Target, a DUF5678 domain-containing protein from Methanomicrobia: MEEKTELELRLDDKAFEEMREELTKKYPRKWVTIFRGKVISVGDTYDESARKARQEYGEKPMVTRQVVPKGEEKYWIV

Starting design, a 92-residue minibinder: SEEATKKNIDKLIKEIVKEAIDKKKVAKIIDKLIQMLKDMKKKGKSKKEILKHGDYIIKSLSKAKKGMPEDVADDVDIKINLIAYIANKLVQ

A model of the two together, with the target as the first chain:
């Protein structure tokens, strides 16, 4: 069960990486949620993007990532 | 207690940082973090408490990734999304 869920997440994470350059142009520093290889929501925070996706598609395994260049993920430095 | 739970999470995160180049060992420790959330549900912990600790785990893992090789860090990203899914499912 979790093995199938993890595979779905790996495929969507790969899809995010393939789209990263395009998404950086469209949605710089936004948070996107990917389901079945497609961006299904965009938000200003992780929670906003994930919540919108859950509202539309239910509780499914989905990838929510911040649109930043690889290696720049976070720093916050907070 | 919340304090004891956070202490146990911090211990496991420290182990992940120590094993940062060993993808298999990191994955096994993350499985323990996932089991902690499942155990909280079994013990009747509140939805808010389960989500709070899930969020804490996710943020701690996001920070720990900085010292990992790229392939290990990419795997941790997938595990973070799995943790988010599991935490939200547990509180349905």
């Amino acid at each position: 069960m979790e093995e199938k869920t993890e595979l779905e997440l790996r495929l969507d994470d790969k899809a995010f990486e393939e789209m990263r350059e395009e998404l950086t142009k469209k949605y710089p520093r936004k948070w996107v949620t990917i389901f079945r290889g497609k961006v299904i929501s965009v938000g200003d925070t992780y929670d906003e993007s994930a919540r919108k996706a859950r509202q539309e598609y239910g509780e499914k395994p989905m990838v929510t990532r911040q649109v930043v260049p690889k290696g720049e993920e976070k720093y916050w430095i907070v | 207690s919340e304090e004891a739970t956070k202490k146990n999470i911090d211990k496991l995160i420290k182990e992940i940082v120590k094993e940062a180049i060993d993808k298999k060992k990191v994955a096994k420790i993350i499985d323990k973090l996932i089991q902690m959330l499942k155990d909280m549900k079994k013990k009747g912990k509140s939805k808010k408490e389960i989500l709070k600790h899930g969020d804490y785990i996710i943020k701690s893992l996001s920070k720990a990734k900085k010292g990992m090789p790229e392939d290990v860090a990419d795997d941790v990203d997938i595990k973070i999304n799995l943790i988010a899914y599991i935490a939200n499912k547990l509180v349905q």

The site combines a charged helical stretch of the target (E2, T5, E6, L9, R10, D13) with a loop and strand running from E59 to R65. The binder lays its fourth helix across this surface, while its second helix reaches target E2 and its third touches target Y75.

All structures and binding outcomes here come from computation, and none from experiment. Each variant mutates the current lead, initially the starting design, and is compared with it.

## Variant 1: K38→L

Problem: Binder K38, in helix 2, forms a salt bridge with target E2. What happens with leucine there?

Solution: Predicted affinity decreases, and the variant cannot be placed reliably on the target. Leucine has no charge to pair with the glutamate, which probably explains the loss. K38 stays.

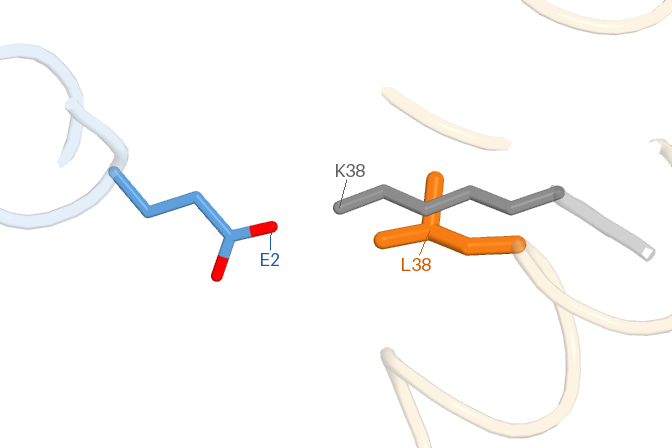
K38→L beside target E2, with the old side chain in gray, the new one in orange and target residues in blue. Dashes in these pictures mark polar contacts in a single prediction; the description keeps to bonds found in a majority of the models.

## Variant 2: K79→L

Problem: In helix 4, binder K79 pairs with target E6. How does the same substitution fare here?

Solution: It is computed to be strongly unfavorable, so the current lead is unchanged. No dependable binding arrangement emerges. The likely cost is trading a salt bridge for a nonpolar group on a charged surface.

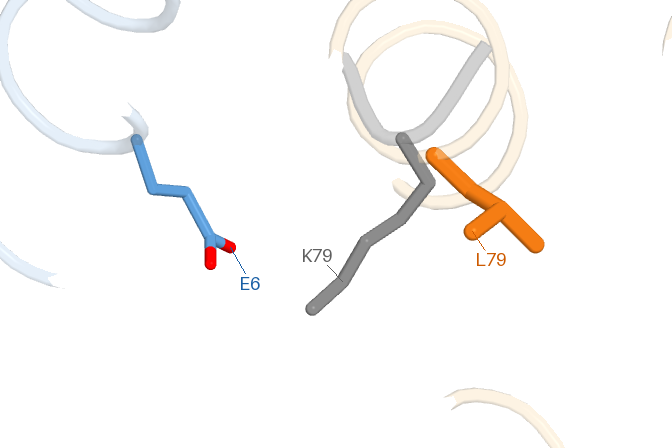
K79→L near target E6, with the variant overlaid on the earlier design's pose.

## Variant 3: L82→I

Problem: Binder L82, in helix 4, rests against target T5 and L9. What does its isomer isoleucine do?

Solution: Predicted affinity decreases sharply, and the binder's placement becomes uncertain. Isoleucine is similarly hydrophobic but branches closer to the backbone, which suggests that shape matters at this position. Leucine is retained.

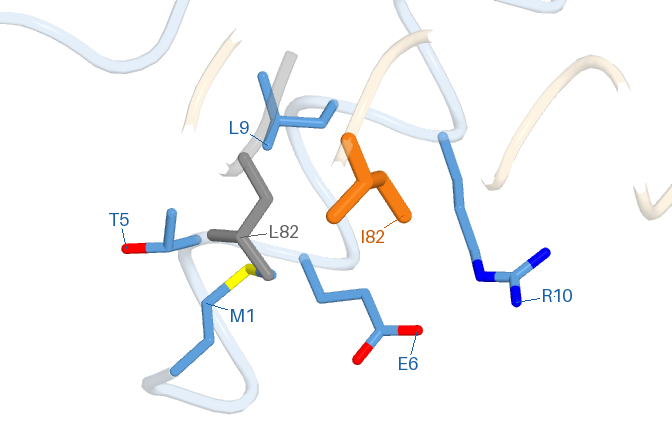
L82→I among target M1, T5, E6, L9 and R10.

## Variant 4: I86→R

Problem: Binder I86, one turn further along, only grazes target E2. What comes of placing arginine near that acid?

Solution: Predicted affinity is essentially unchanged, and the mutation is not adopted. R86 forms a salt bridge with target E2, but binder L82 loses contact with target T5. The gain and the loss may cancel.

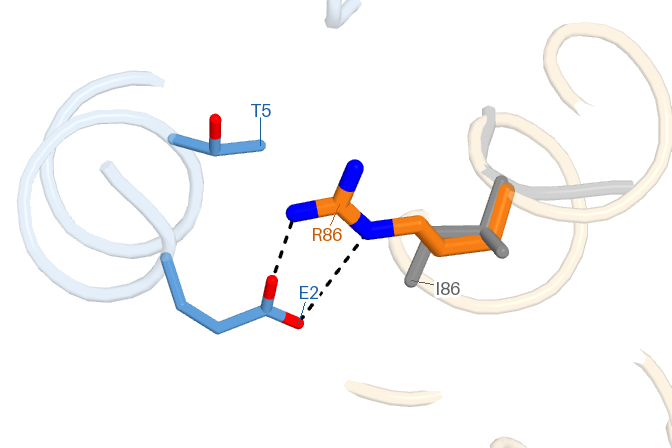
I86→R with target E2 and T5.

## Variant 5: Q92→Y

Problem: Q92, in the loop that ends the binder, lies against target E59. How does an aromatic ring compare?

Solution: Tyrosine is computed to be unfavorable, so glutamine remains. The modelled complex is too uncertain for its contacts to explain why.

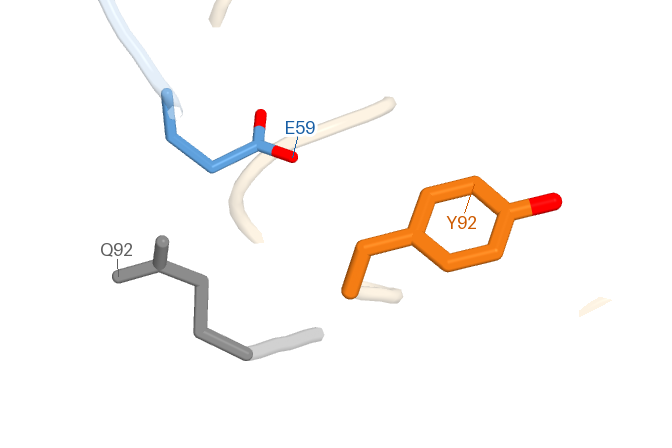
Q92→Y beside target E59.

## Variant 6: N81→D

Problem: Binder N81, in helix 4, touches target L9 and V63 and hydrogen-bonds to the backbone of target T64. What if its amide becomes a carboxylate?

Solution: Predicted affinity increases greatly, and this variant becomes the current lead. D81 keeps those contacts and adds a salt bridge with target R65, which gives up its pairing with binder D77. Aspartate probably suits the spot because it adds a complementary charge with almost no change in shape.

Elsewhere, binder Y85, I86 and N88 gain contact with target E59, E2 and R54, respectively, while binder E70 no longer nestles against target K70.

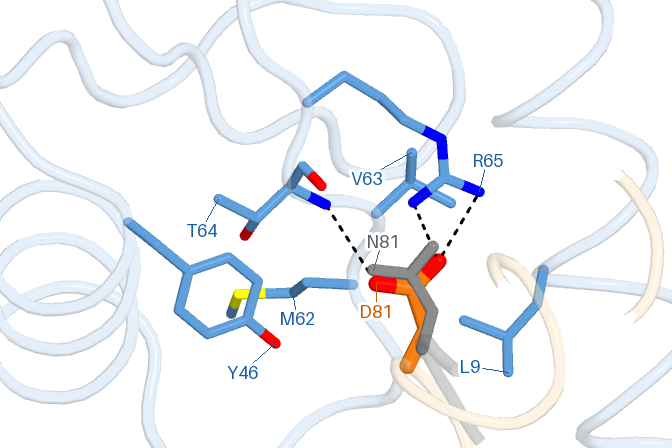
N81→D with target L9, Y46, M62, V63, T64 and R65.

## Variant 7: K79→H

Problem: Binder K79 pairs with target E6 but also sits near the like charge of target R10. What does a shorter, mostly neutral histidine do to that balance?

Solution: Predicted affinity decreases, so lysine stays. H79 scarcely reaches either residue, and binder K66 comes away from target Y75. The salt bridge seems to be worth more than any relief from repulsion.

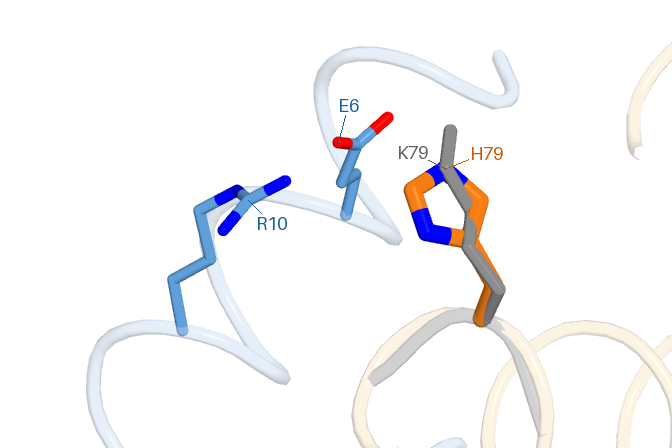
K79→H near target E6 and R10.

## Variant 8: N88→H

Problem: Binder N88, late in helix 4, contacts target R54 and E59. How does histidine behave here?

Solution: The mutation is computed to be favorable and joins N81→D in the current lead. H88 keeps both neighbors and adds a hydrogen bond to target R54, plausibly because its compact ring holds a nitrogen at a suitable distance. In helix 3, binder K59 now meets target I77 and binder S62 meets target W76, which may also contribute.

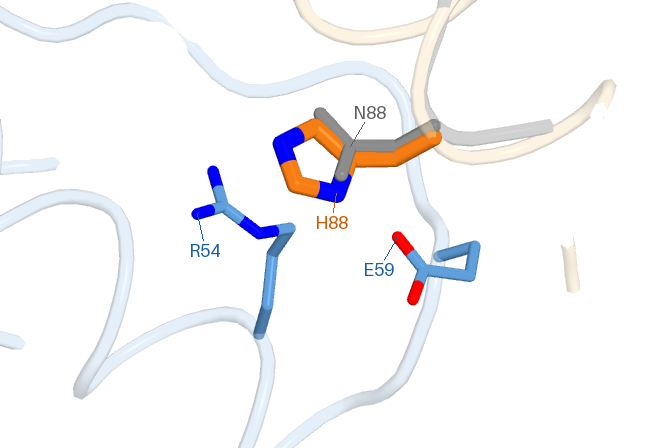
N88→H with target R54 and E59.

## Variant 9: K66→Q

Problem: Binder K66, in helix 3, leans on target Y75. What follows from substituting glutamine?

Solution: The change is computed to be about neutral and is not carried forward. Q66 leaves target Y75 and only brushes target W76, suggesting that the lysine's contact contributes little.

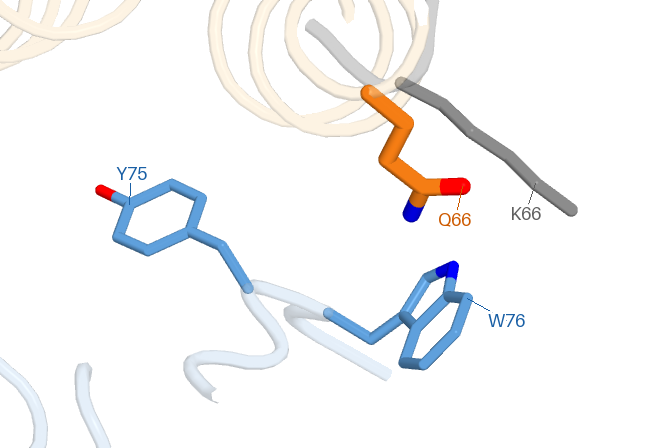
K66→Q near target Y75 and W76.

## Variant 10: Y85→E

Problem: Binder Y85, in helix 4, spans target T5, E59, K60 and P61. What is the effect of glutamate in its place?

Solution: Predicted affinity decreases steeply, with no well-defined complex, and Y85 is kept. Losing the broad ring probably removes important packing. An acid might pair with target K60, but it could also repel target E59.

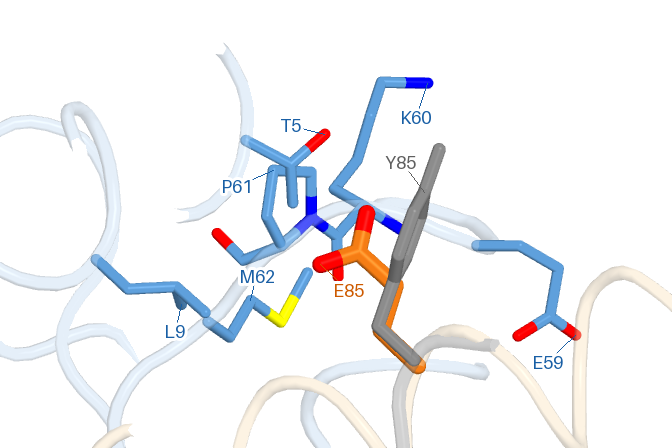
Y85→E overlaid on the earlier design's pose, with target T5, L9, E59, K60, P61 and M62.

## Variant 11: A84→N

Problem: Binder A84, in helix 4, is only just within reach of target Y46. What does the larger asparagine change?

Solution: Predicted affinity holds about level, and alanine stays. Binder N84 and I80 both settle against target Y46, and binder D81 hydrogen-bonds to it. These added contacts do not explain the flat result, although burying a polar amide may carry an offsetting cost.

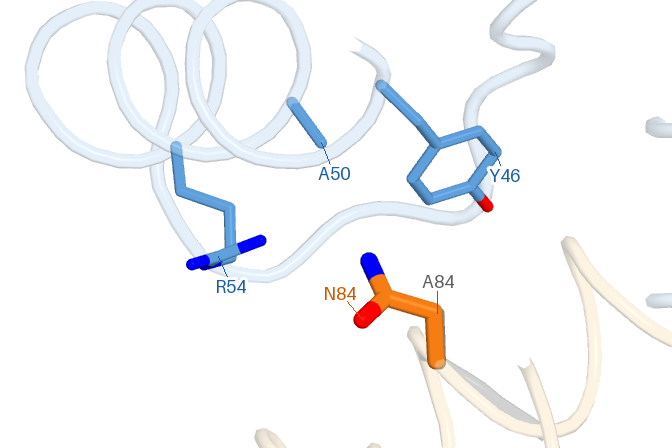
A84→N with target Y46, A50 and R54.

## Variant 12: Y85→V

Problem: The ring of binder Y85 covers target T5 and the loop from E59 to P61. How does a small hydrophobic valine compare?

Solution: Valine is computed to be highly unfavorable and is set aside. V85 touches only target L9 and P61, and the binder shifts, bringing its D81 near the like charge of target D13. Together with the glutamate result, this suggests that the position needs tyrosine's size and flat surface.

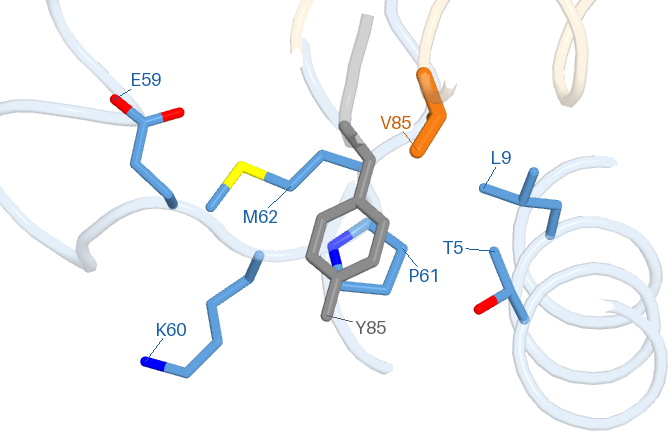
Y85→V among target T5, L9, E59, K60, P61 and M62.

## Variant 13: L82→Q

Problem: In the current lead, binder L82 sits among target E2, T5, E6 and L9. With mostly polar neighbors, how does glutamine fare?

Solution: There is a large decrease in predicted affinity, so leucine remains. Q82 makes only glancing contact with target L9, and the salt bridge from binder K79 to target E6 disappears. Leucine probably packs against the carbon portions of these side chains, which a polar amide does less well.

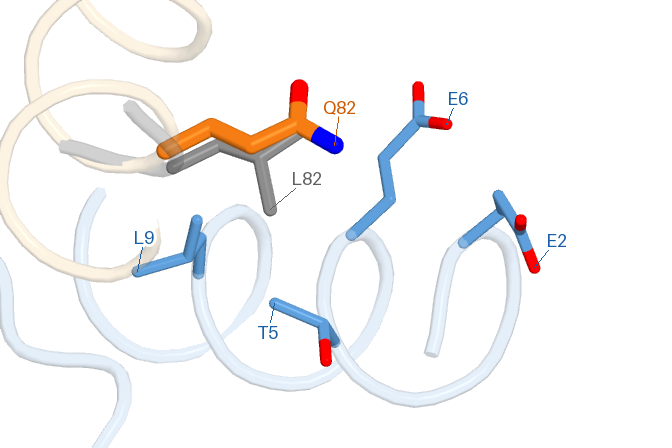
L82→Q with target E2, T5, E6 and L9.

## Variant 14: K79→Q

Problem: Binder K79 still bridges to target E6, close to target R10. What about glutamine, which is long and polar but uncharged?

Solution: This mutation is computed to be unfavorable and is dropped. Q79 hardly meets target E6, and binder K59, S62 and I86 lose their packing. As with leucine and histidine, the missing positive charge is the likely cause.

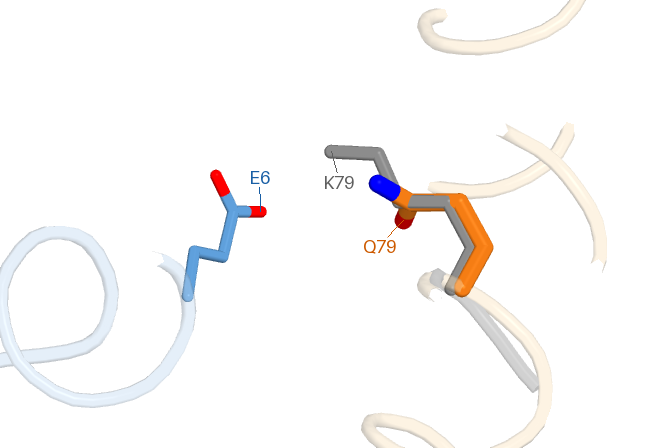
K79→Q beside target E6.

## Variant 15: H88→Y

Problem: Binder H88 touches target R54 and E59 and hydrogen-bonds to the arginine. What happens with tyrosine, another polar aromatic residue?

Solution: Predicted affinity decreases greatly, and histidine stays. Y88 makes the same kinds of contact with the same partners, so the contacts do not account for the result. The larger ring may simply fit less comfortably.

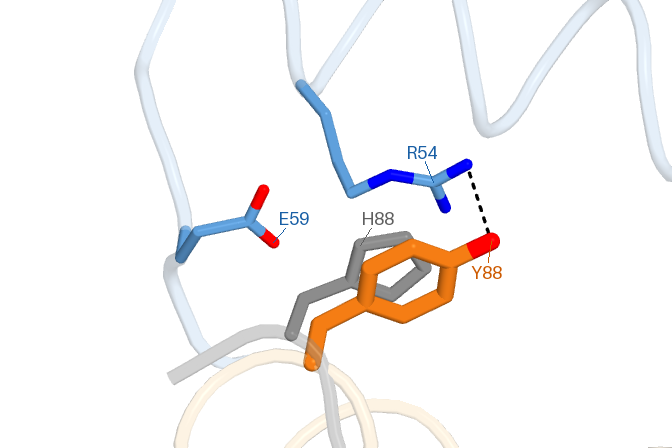
H88→Y with target R54 and E59.

## Variant 16: L82→H

Problem: Binder L82 contacts target T5 and L9 as well as the target acids E2 and E6. How does histidine, a hydrogen-bond donor, perform there?

Solution: It is computed to be very unfavorable, leaving the current lead in place. H82 keeps those neighbors and hydrogen-bonds to both acids, but the binder moves, losing packing against target W76 and I77 and gaining it around target Y75. The new bonds apparently cannot replace leucine's nonpolar fit.

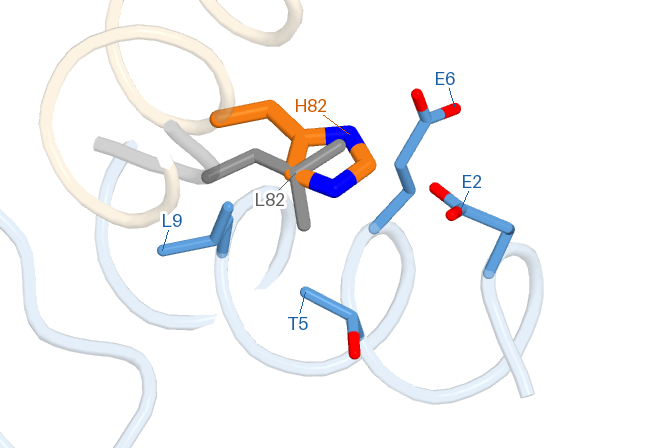
L82→H among target E2, T5, E6 and L9.

## Variant 17: D81→Y

Problem: Binder D81 touches target L9 and V63, bonds to the backbone of target T64 and pairs with target R65. What does a much larger tyrosine do?

Solution: Predicted affinity decreases, and aspartate is retained. Y81 spreads over target L9, D13, V63, R65 and W76, hydrogen-bonding to D13 and R65. However, the salt bridge and backbone bond are gone, as is the bond from binder H88 to target R54. Those specific interactions seem to matter more than a wider footprint.

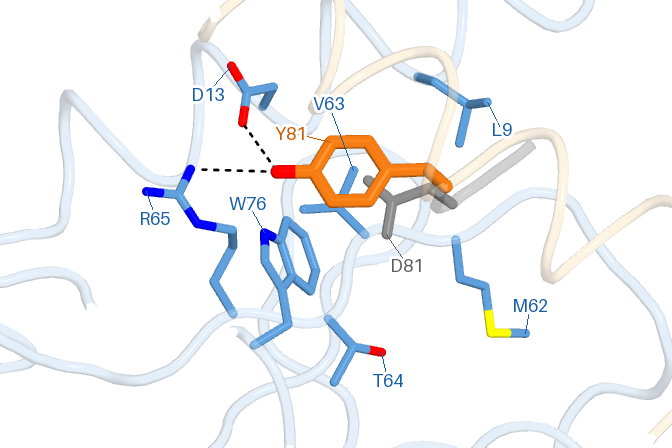
D81→Y with target L9, D13, M62, V63, T64, R65 and W76.

## The resulting design

The best design overall is N81→D/N88→H, with a confidently modelled interface and much higher predicted affinity than the start.

Its sequence: SEEATKKNIDKLIKEIVKEAIDKKKVAKIIDKLIQMLKDMKKKGKSKKEILKHGDYIIKSLSKAKKGMPEDVADDVDIKIDLIAYIAHKLVQ

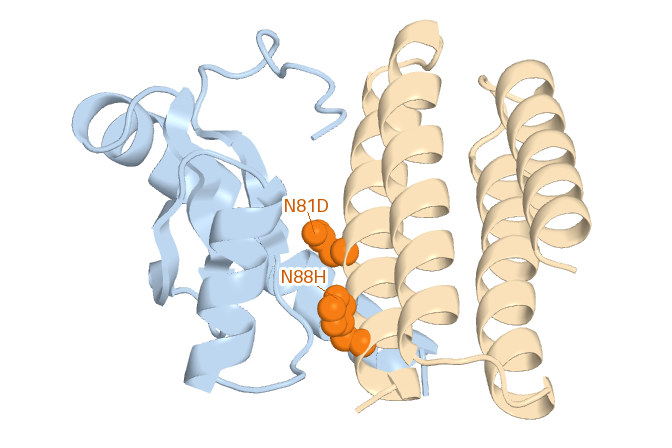
The whole final complex, with the target in pale blue, the binder in pale orange and the N81→D/N88→H side chains as orange spheres.

## What this target wants

The predictions favor a binder whose fourth helix carries the interface through positions 79, 81, 82, 85 and 88. For polar pairing, they prefer lysine at 79 opposite target E6, a short acid at 81 that reaches both target R65 and the T64 backbone, and histidine at 88 bonding to target R54. For packing, they prefer leucine at 82 against the target helix and a broad tyrosine at 85 between target T5 and the E59 to P61 loop. Binder K38 and Q92 also appear worth keeping, though each is compared with only one alternative.

The predictions argue against removing the charge at binder position 79, changing the shape or polarity at 82, shrinking 85, or placing tyrosine at 81 or 88. The mutations tried at 66, 84 and 86 make little computed difference, even where they add contacts.